Molecular recognition of a BrnT family toxin by a minibinder

The target is a bacterial toxin of the BrnT family.

Target sequence: MFEWDENKRLSNLEKHNLDFVDSRLLFDGKPAITVTSAVSSETRYLTTAEISGKFYSVVWTWRGDVRRIISFRRARDEEERA

Starting binder, 72 residues: MNKKNKTIPLEMTKEEEEIFKKYAEELEKMTDDEQRKLLRKLYKELYGGIDEEKLDLFAIQAWIFLEDLFNQ

Here is the predicted structure of the unmutated complex.
């Protein structure tokens, strides 16, 4: 299950030409690398995976049992190297 | 067969959090190349040298911090 802020979805689409709806492809069971970042009691995740020869990264967090999508873009070199 | 998924757990230190907070607005306005240069400088100030693999992880933590701060 996925959720997001609709205004952020539209902003991300305008800025990066990537729709949050399509970020679900990074969680379909294909190989992926997830970096977790824990600050105090909160944990955020960055998941990077290859789709059709290109690498993409999504920043997300848990809201209960639902993944909340925060950002979706092409992967940076550092994220691909990881 | 080898496992194909990998999780890299990172915990942000207090010093890293304070540096990311201090430079957050500047970093948000920068291009990716400018951010990389500043983060390299900050890493060197904080740790006294450069470990390229650890610098990559430091940069990734900074970007997670920025997205969380400005987009949630």
């Amino acid at each position: 299950m996925f959720e997001w802020d609709e205004n952020k979805r539209l902003s991300n689409l305008e800025k990066h030409n990537l729709d949050f709806v399509d970020s679900r492809l990074l969680f379909d069971g294909k190989p992926a690398i997830t970096v977790t970042s824990a600050v105090s009691s909160e944990t955020r995740y960055l998941t990077t995976a290859e789709i059709s020869g290109k690498f993409y990264s999504v920043v997300w967090t848990w809201r209960g049992d639902v993944r909340r999508i925060i950002s979706f873009r092409r992967a940076r070199d550092e994220e691909e190297r990881a | 067969m080898n496992k194909k998924n990998k999780t890299i757990p990172l915990e942000m230190t207090k010093e890293e959090e304070e540096i990311f907070k201090k430079y957050a607005e500047e970093l948000e306005k920068m291009t990716d190349d400018e951010q990389r240069k500043l983060l390299r400088k900050l890493y060197k100030e904080l740790y006294g040298g450069i470990d390229e693999e650890k610098l990559d992880l430091f940069a990734i933590q900074a970007w997670i911090f920025l997205e969380d701060l400005f987009n949630q």

The binder's strand pairs with the target's edge strand, from A32 to A38, through backbone hydrogen bonds made by binder K6, I8, L10 and M12. The binder's third helix lies across the target's sheet and against its C-terminal helix, while the second helix forms salt bridges to target R76 and E78.

All structures and mutational effects here are inferred by computation, and none is measured. Each mutant is built on and compared with the baseline, the best design so far. Mutations always refer to the binder.

Mutant 1. Per the model, D32P probably leaves recognition of the target intact. Binder D32, in the second helix, forms a salt bridge with target R76, whereas proline makes no lasting contact. The bridge appears dispensable, and the baseline stays unchanged.

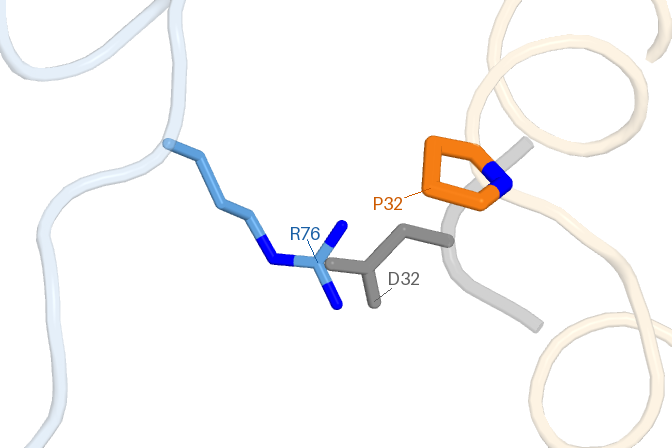
D32P beside target R76, with the old side chain gray, the new one orange and target residues blue. These views use one predicted model apiece and draw its polar contacts as dashes; the text follows the consensus of the predictions, so the two can differ.

Mutant 2. With D56H and Q61Y, the binder is predicted to grip the target worse. In its third helix, D56 pairs with target R81 while lying near the like-charged E78, and Q61 hydrogen-bonds to target S37. The mutant cannot be placed reliably on the target, so its contacts are unknown and neither mutation can be singled out.

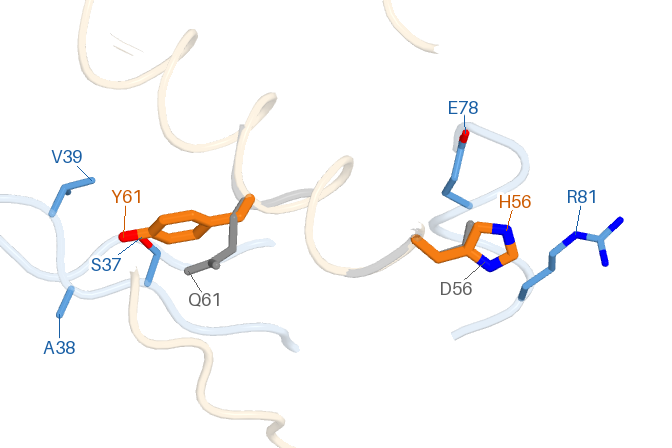
D56H and Q61Y with target S37, E78 and R81.

Mutant 3. The affinity of the K4I and Q35D variant is estimated to be close to the baseline's. Binder residue 4, in the N-terminal loop, trades packing on target P31 for a backbone hydrogen bond with A32. Residue 35, in the second helix, goes from grazing target R76 to forming a salt bridge with it. Neither mutation is kept.

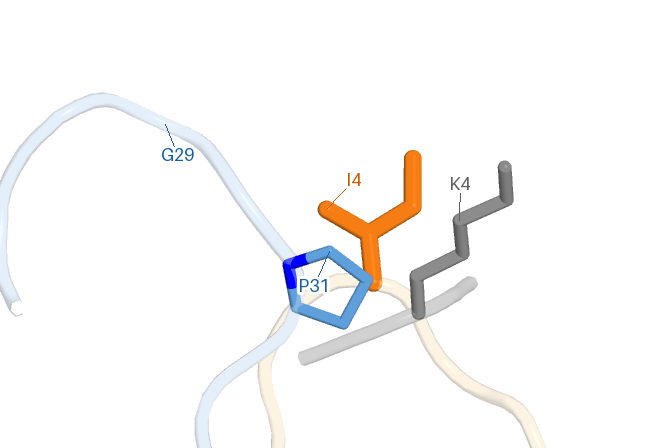
K4I near target G29 and P31.

Mutant 4. There is reason to expect that A59I makes binding much stronger. The alanine, in the third helix, has no persistent target contact, and isoleucine only brushes target E78. Elsewhere, binder I8 gains packing on target A82, and binder E67 loses packing on target S71. These contacts hardly explain so large a gain, though the larger hydrophobic side chain may steady the binder's own helices. A59I enters the baseline.

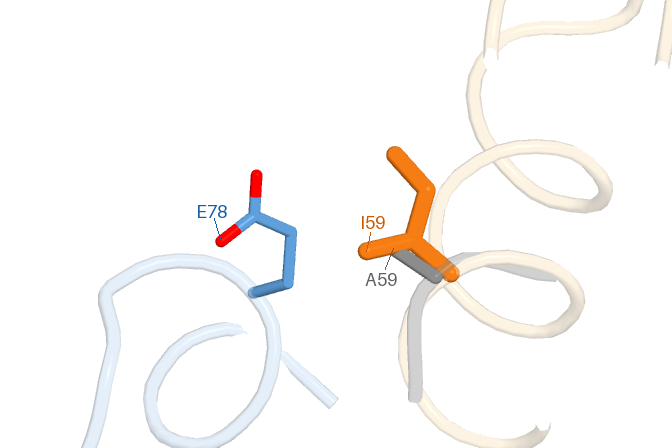
A59I near target E78.

Mutant 5. M12V with D56E yields a binder predicted to grip less firmly than the baseline. Just past the binder's strand, valine retains methionine's backbone bond to target A38 and its packing on V39. Glutamate at 56 still lies against target E78 and pairs with R81. With these contacts preserved, the cause is unclear, and both mutations are dropped.

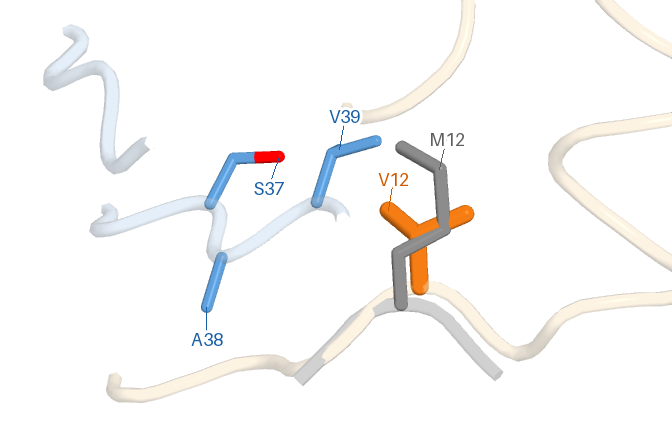
M12V with target S37, A38 and V39.

Mutant 6. Set against the baseline, the D32E and F70A variant ranks lower for predicted binding. Glutamate keeps the aspartate's packing and salt bridge with target R76. Near the end of the third helix, alanine gives up phenylalanine's faint contact with target K8. Losing the ring might loosen the binder's fold, but the contacts do not settle the matter. The baseline stands.

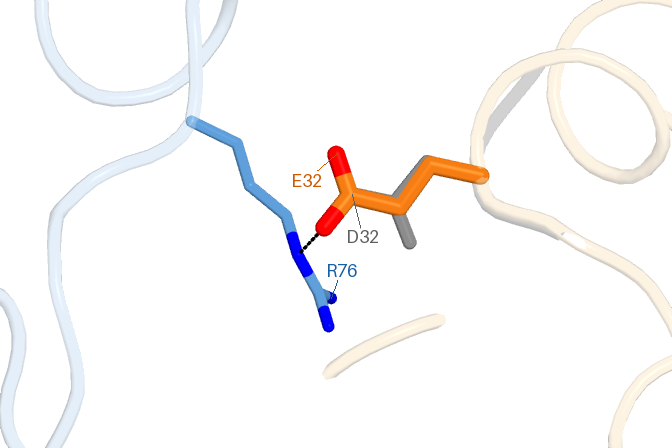
D32E beside target R76.

Mutant 7. According to the model, D56K with D68W probably enhances recognition. Lysine at 56 loses the bridge to target R81 but still rests on E78, now without like-charge repulsion. In the same helix, residue 68 exchanges a salt bridge with target R44 for broad packing on E42, R44, T61 and I70. A large, flat indole suits such a patch, since even long charged side chains have nonpolar stems. Both mutations join the baseline, with their separate shares unknown.

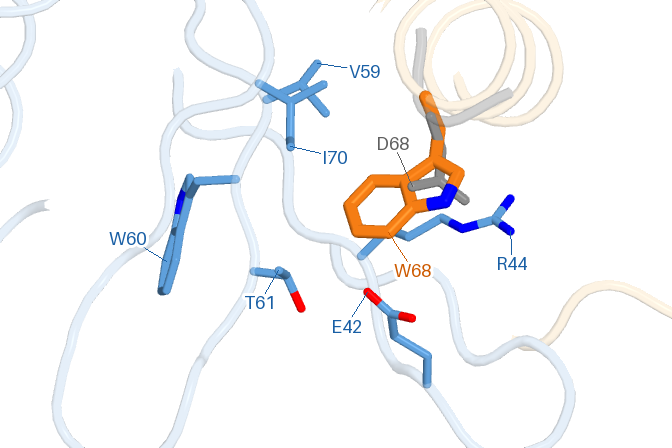
D68W among target E42, R44, T61 and I70.

Mutant 8. With R36K and I64S, the binder is expected to grip the target far worse. Lysine at 36, in the second helix, preserves arginine's packing and salt bridge with target E78. Binder I64, midway along the third helix, packs on target V35, S37, R44 and L46, whereas serine just grazes L46 and V59. Binder M12 also loses its backbone bond to target A38. An underfilled, largely nonpolar pocket is the likely cause, although this rejected pair cannot establish that.

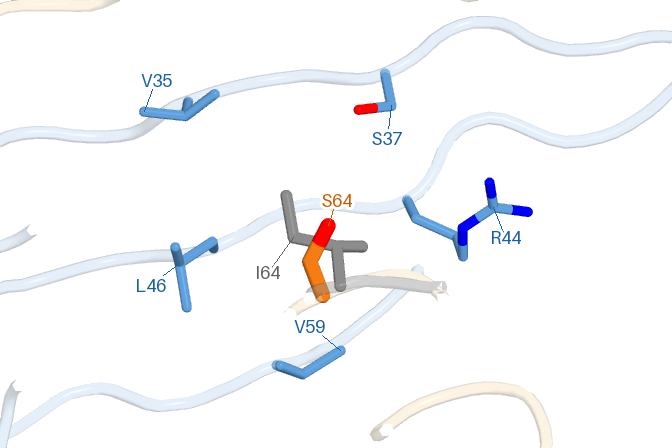
I64S with target V35, S37, R44, L46 and V59.

Mutant 9. The D32V and E67D variant has a higher estimated affinity than the baseline. Valine at 32 packs on target R76 without a salt bridge, consistent with proline being tolerated there. In the third helix, the shorter aspartate at 67 keeps glutamate's contacts: packing on target V59 and S71, a hydrogen bond to S71 and a salt bridge with R73. Binder W68 gains a hydrogen bond to target E42. The fit may be snugger, but neither mutation can be credited alone. Both are carried forward.

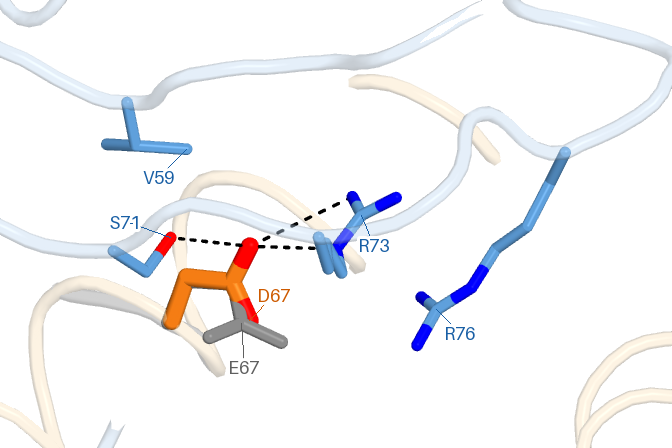
E67D with target V59, S71 and R73.

Mutant 10. N2S with K3R is expected to make binding neither stronger nor weaker. Both lie in the binder's N-terminal loop, where neither original residue holds on to the target. Serine stays free and arginine only skims target P31, so this tip seems to contribute little. The baseline is retained.

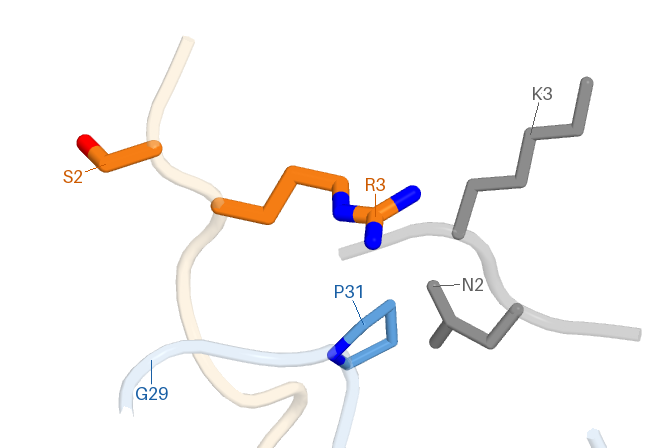
N2S and K3R near target G29 and P31, with the old binder laid onto the new pose.

Mutant 11. I64A yields a binder predicted to grip far less firmly than the baseline. Isoleucine's packing on target V35, S37, R44 and L46 gives way to glancing contacts with R44, L46 and V59, and binder M12 again loses its bond to target A38. This single mutation isolates the position. Nonpolar alanine and polar serine both accompany large losses, which suggests that the pocket needs bulk. I64 stays.

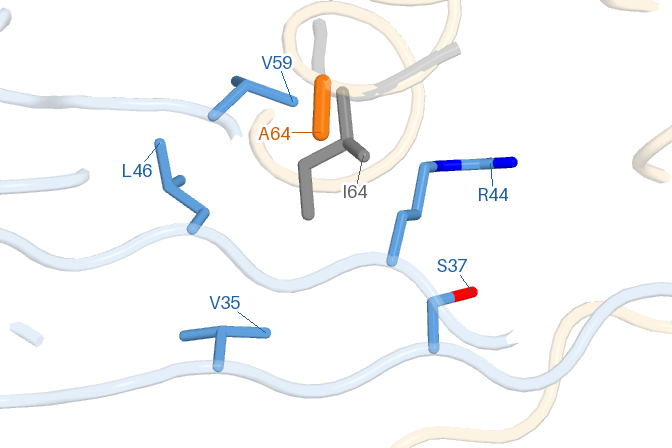
I64A with target V35, S37, R44, L46 and V59.

Mutant 12. Compared with the baseline, the N5M and W68Y variant ranks lower for modelled binding. Residue 5, just before the binder's strand, loses its hydrogen bond to the backbone of target A32 and packs on target Y45 and W60 instead. Tyrosine at 68 reaches the same target residues as tryptophan and still hydrogen-bonds to E42. Either the lost bond or the smaller ring could be responsible, and neither mutation is adopted.

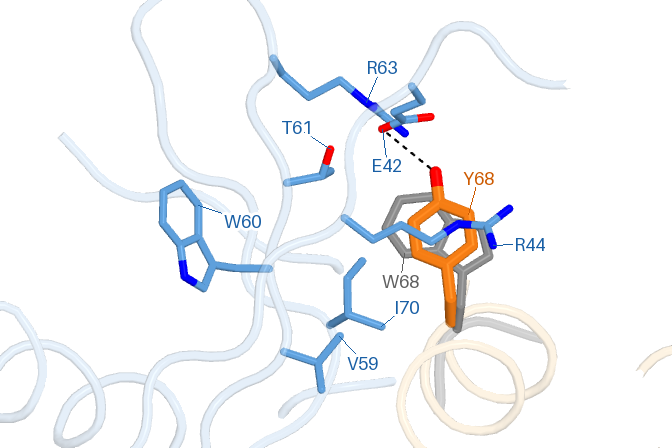
W68Y among target E42, R44, T61 and I70.

Mutant 13. In the model, E11K probably leaves recognition intact. On the binder's strand, glutamate only just reaches target A38, while lysine packs against it. Charge appears to matter little beside this neutral residue, and the baseline keeps E11.

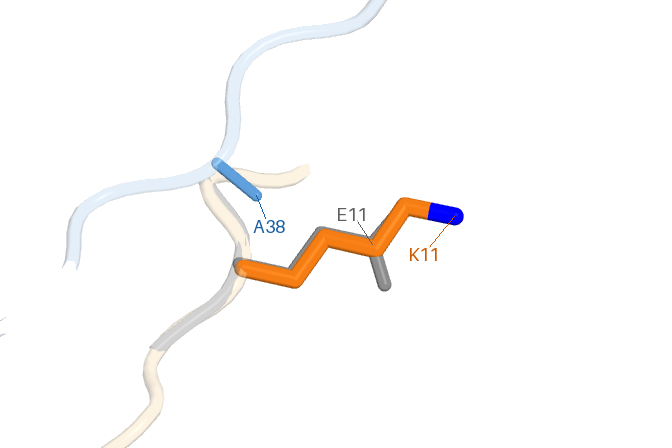
E11K beside target A38.

Mutant 14. With I60F and Q72E, the binder's predicted grip is worse. Binder I60, in the third helix, sits against target V35, E78 and E79. Phenylalanine keeps these contacts and adds target A82, which binder I8 loses, so the ring may crowd its neighbour. Terminal residue 72 grazes target K8 before and after, and as glutamate also grazes target I70. Its part is unresolved, and both mutations are set aside.

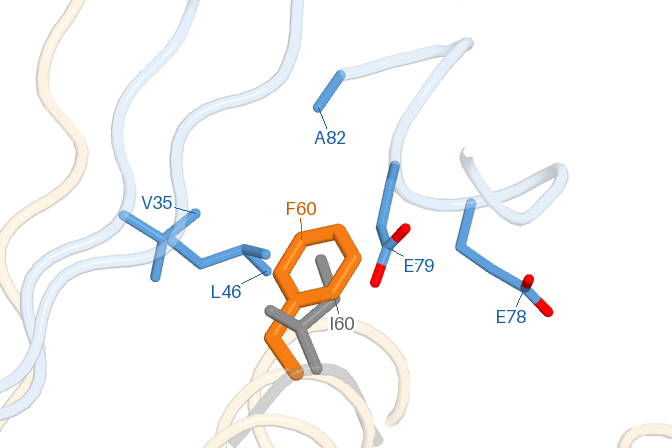
I60F with target V35, E78, E79 and A82.

Mutant 15. The estimated affinity of the T7I and F70I variant is close to the baseline's. Binder residue 7, on the strand, remains in faint contact with target T34 and T36, as does binder residue 70 with target K8. A few contacts lapse elsewhere, including the bridge from binder E28 to target K15 and the hydrogen bond from binder W68 to target E42, without evident net cost. The baseline is unchanged.

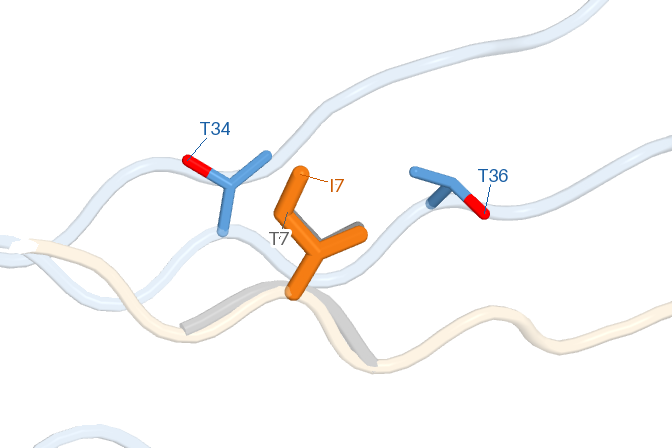
T7I beside target T34 and T36.

Mutant 16. There is reason to expect that L10Q makes binding weaker. Binder L10 packs on target V35 while its backbone pairs with T36 and A38. Glutamine still hydrogen-bonds to both, but loses the packing on V35, as does binder I64. A polar amide seems a poor cover for this valine, and L10 is retained.

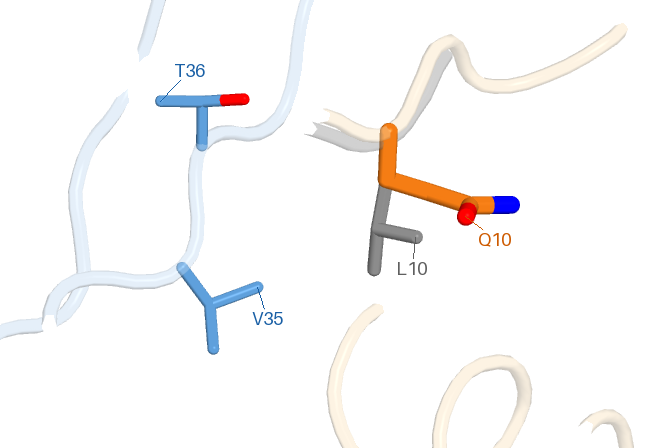
L10Q with target V35 and T36.

The best design carries D32V, D56K, A59I, E67D and D68W, and is predicted to bind far better than the start, with a confidently modelled interface.

Final sequence: MNKKNKTIPLEMTKEEEEIFKKYAEELEKMTVDEQRKLLRKLYKELYGGIDEEKLKLFIIQAWIFLDWLFNQ

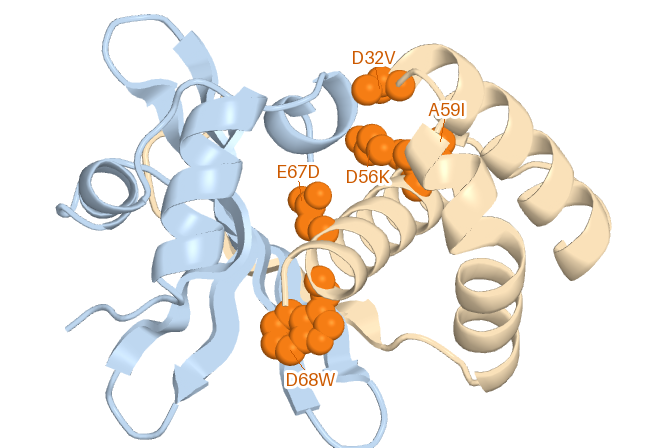
The final complex, with the target pale blue, the binder pale orange and side chains that differ from the start as orange spheres.

The predictions favor a binder that extends the target's sheet along A32 to A38 and covers target V35 with aliphatic side chains at binder positions 8, 10, 60 and 64. Isoleucine at 64, which also reaches target L46, is the clearest requirement. Isoleucine at 59 brings the largest predicted gain, apparently indirectly.

Around this core, the favored design sets binder W68 on the patch by target R44, D67 against target S71 and R73, and Q61 against target S37. Binder R36 and K56 offer positive charge to target E78, while W63 and V32 pack on target R76. Support for V32, K56, D67 and W68 comes only from paired mutations.

The predictions argue against small residues at 64 and polar glutamine at 10, and more tentatively against aromatic rings at 60 or 61 and smaller side chains at 68 or alanine at 70. The N-terminal tip and position 11 look permissive, and extra salt bridges to target R76 appear to offer little.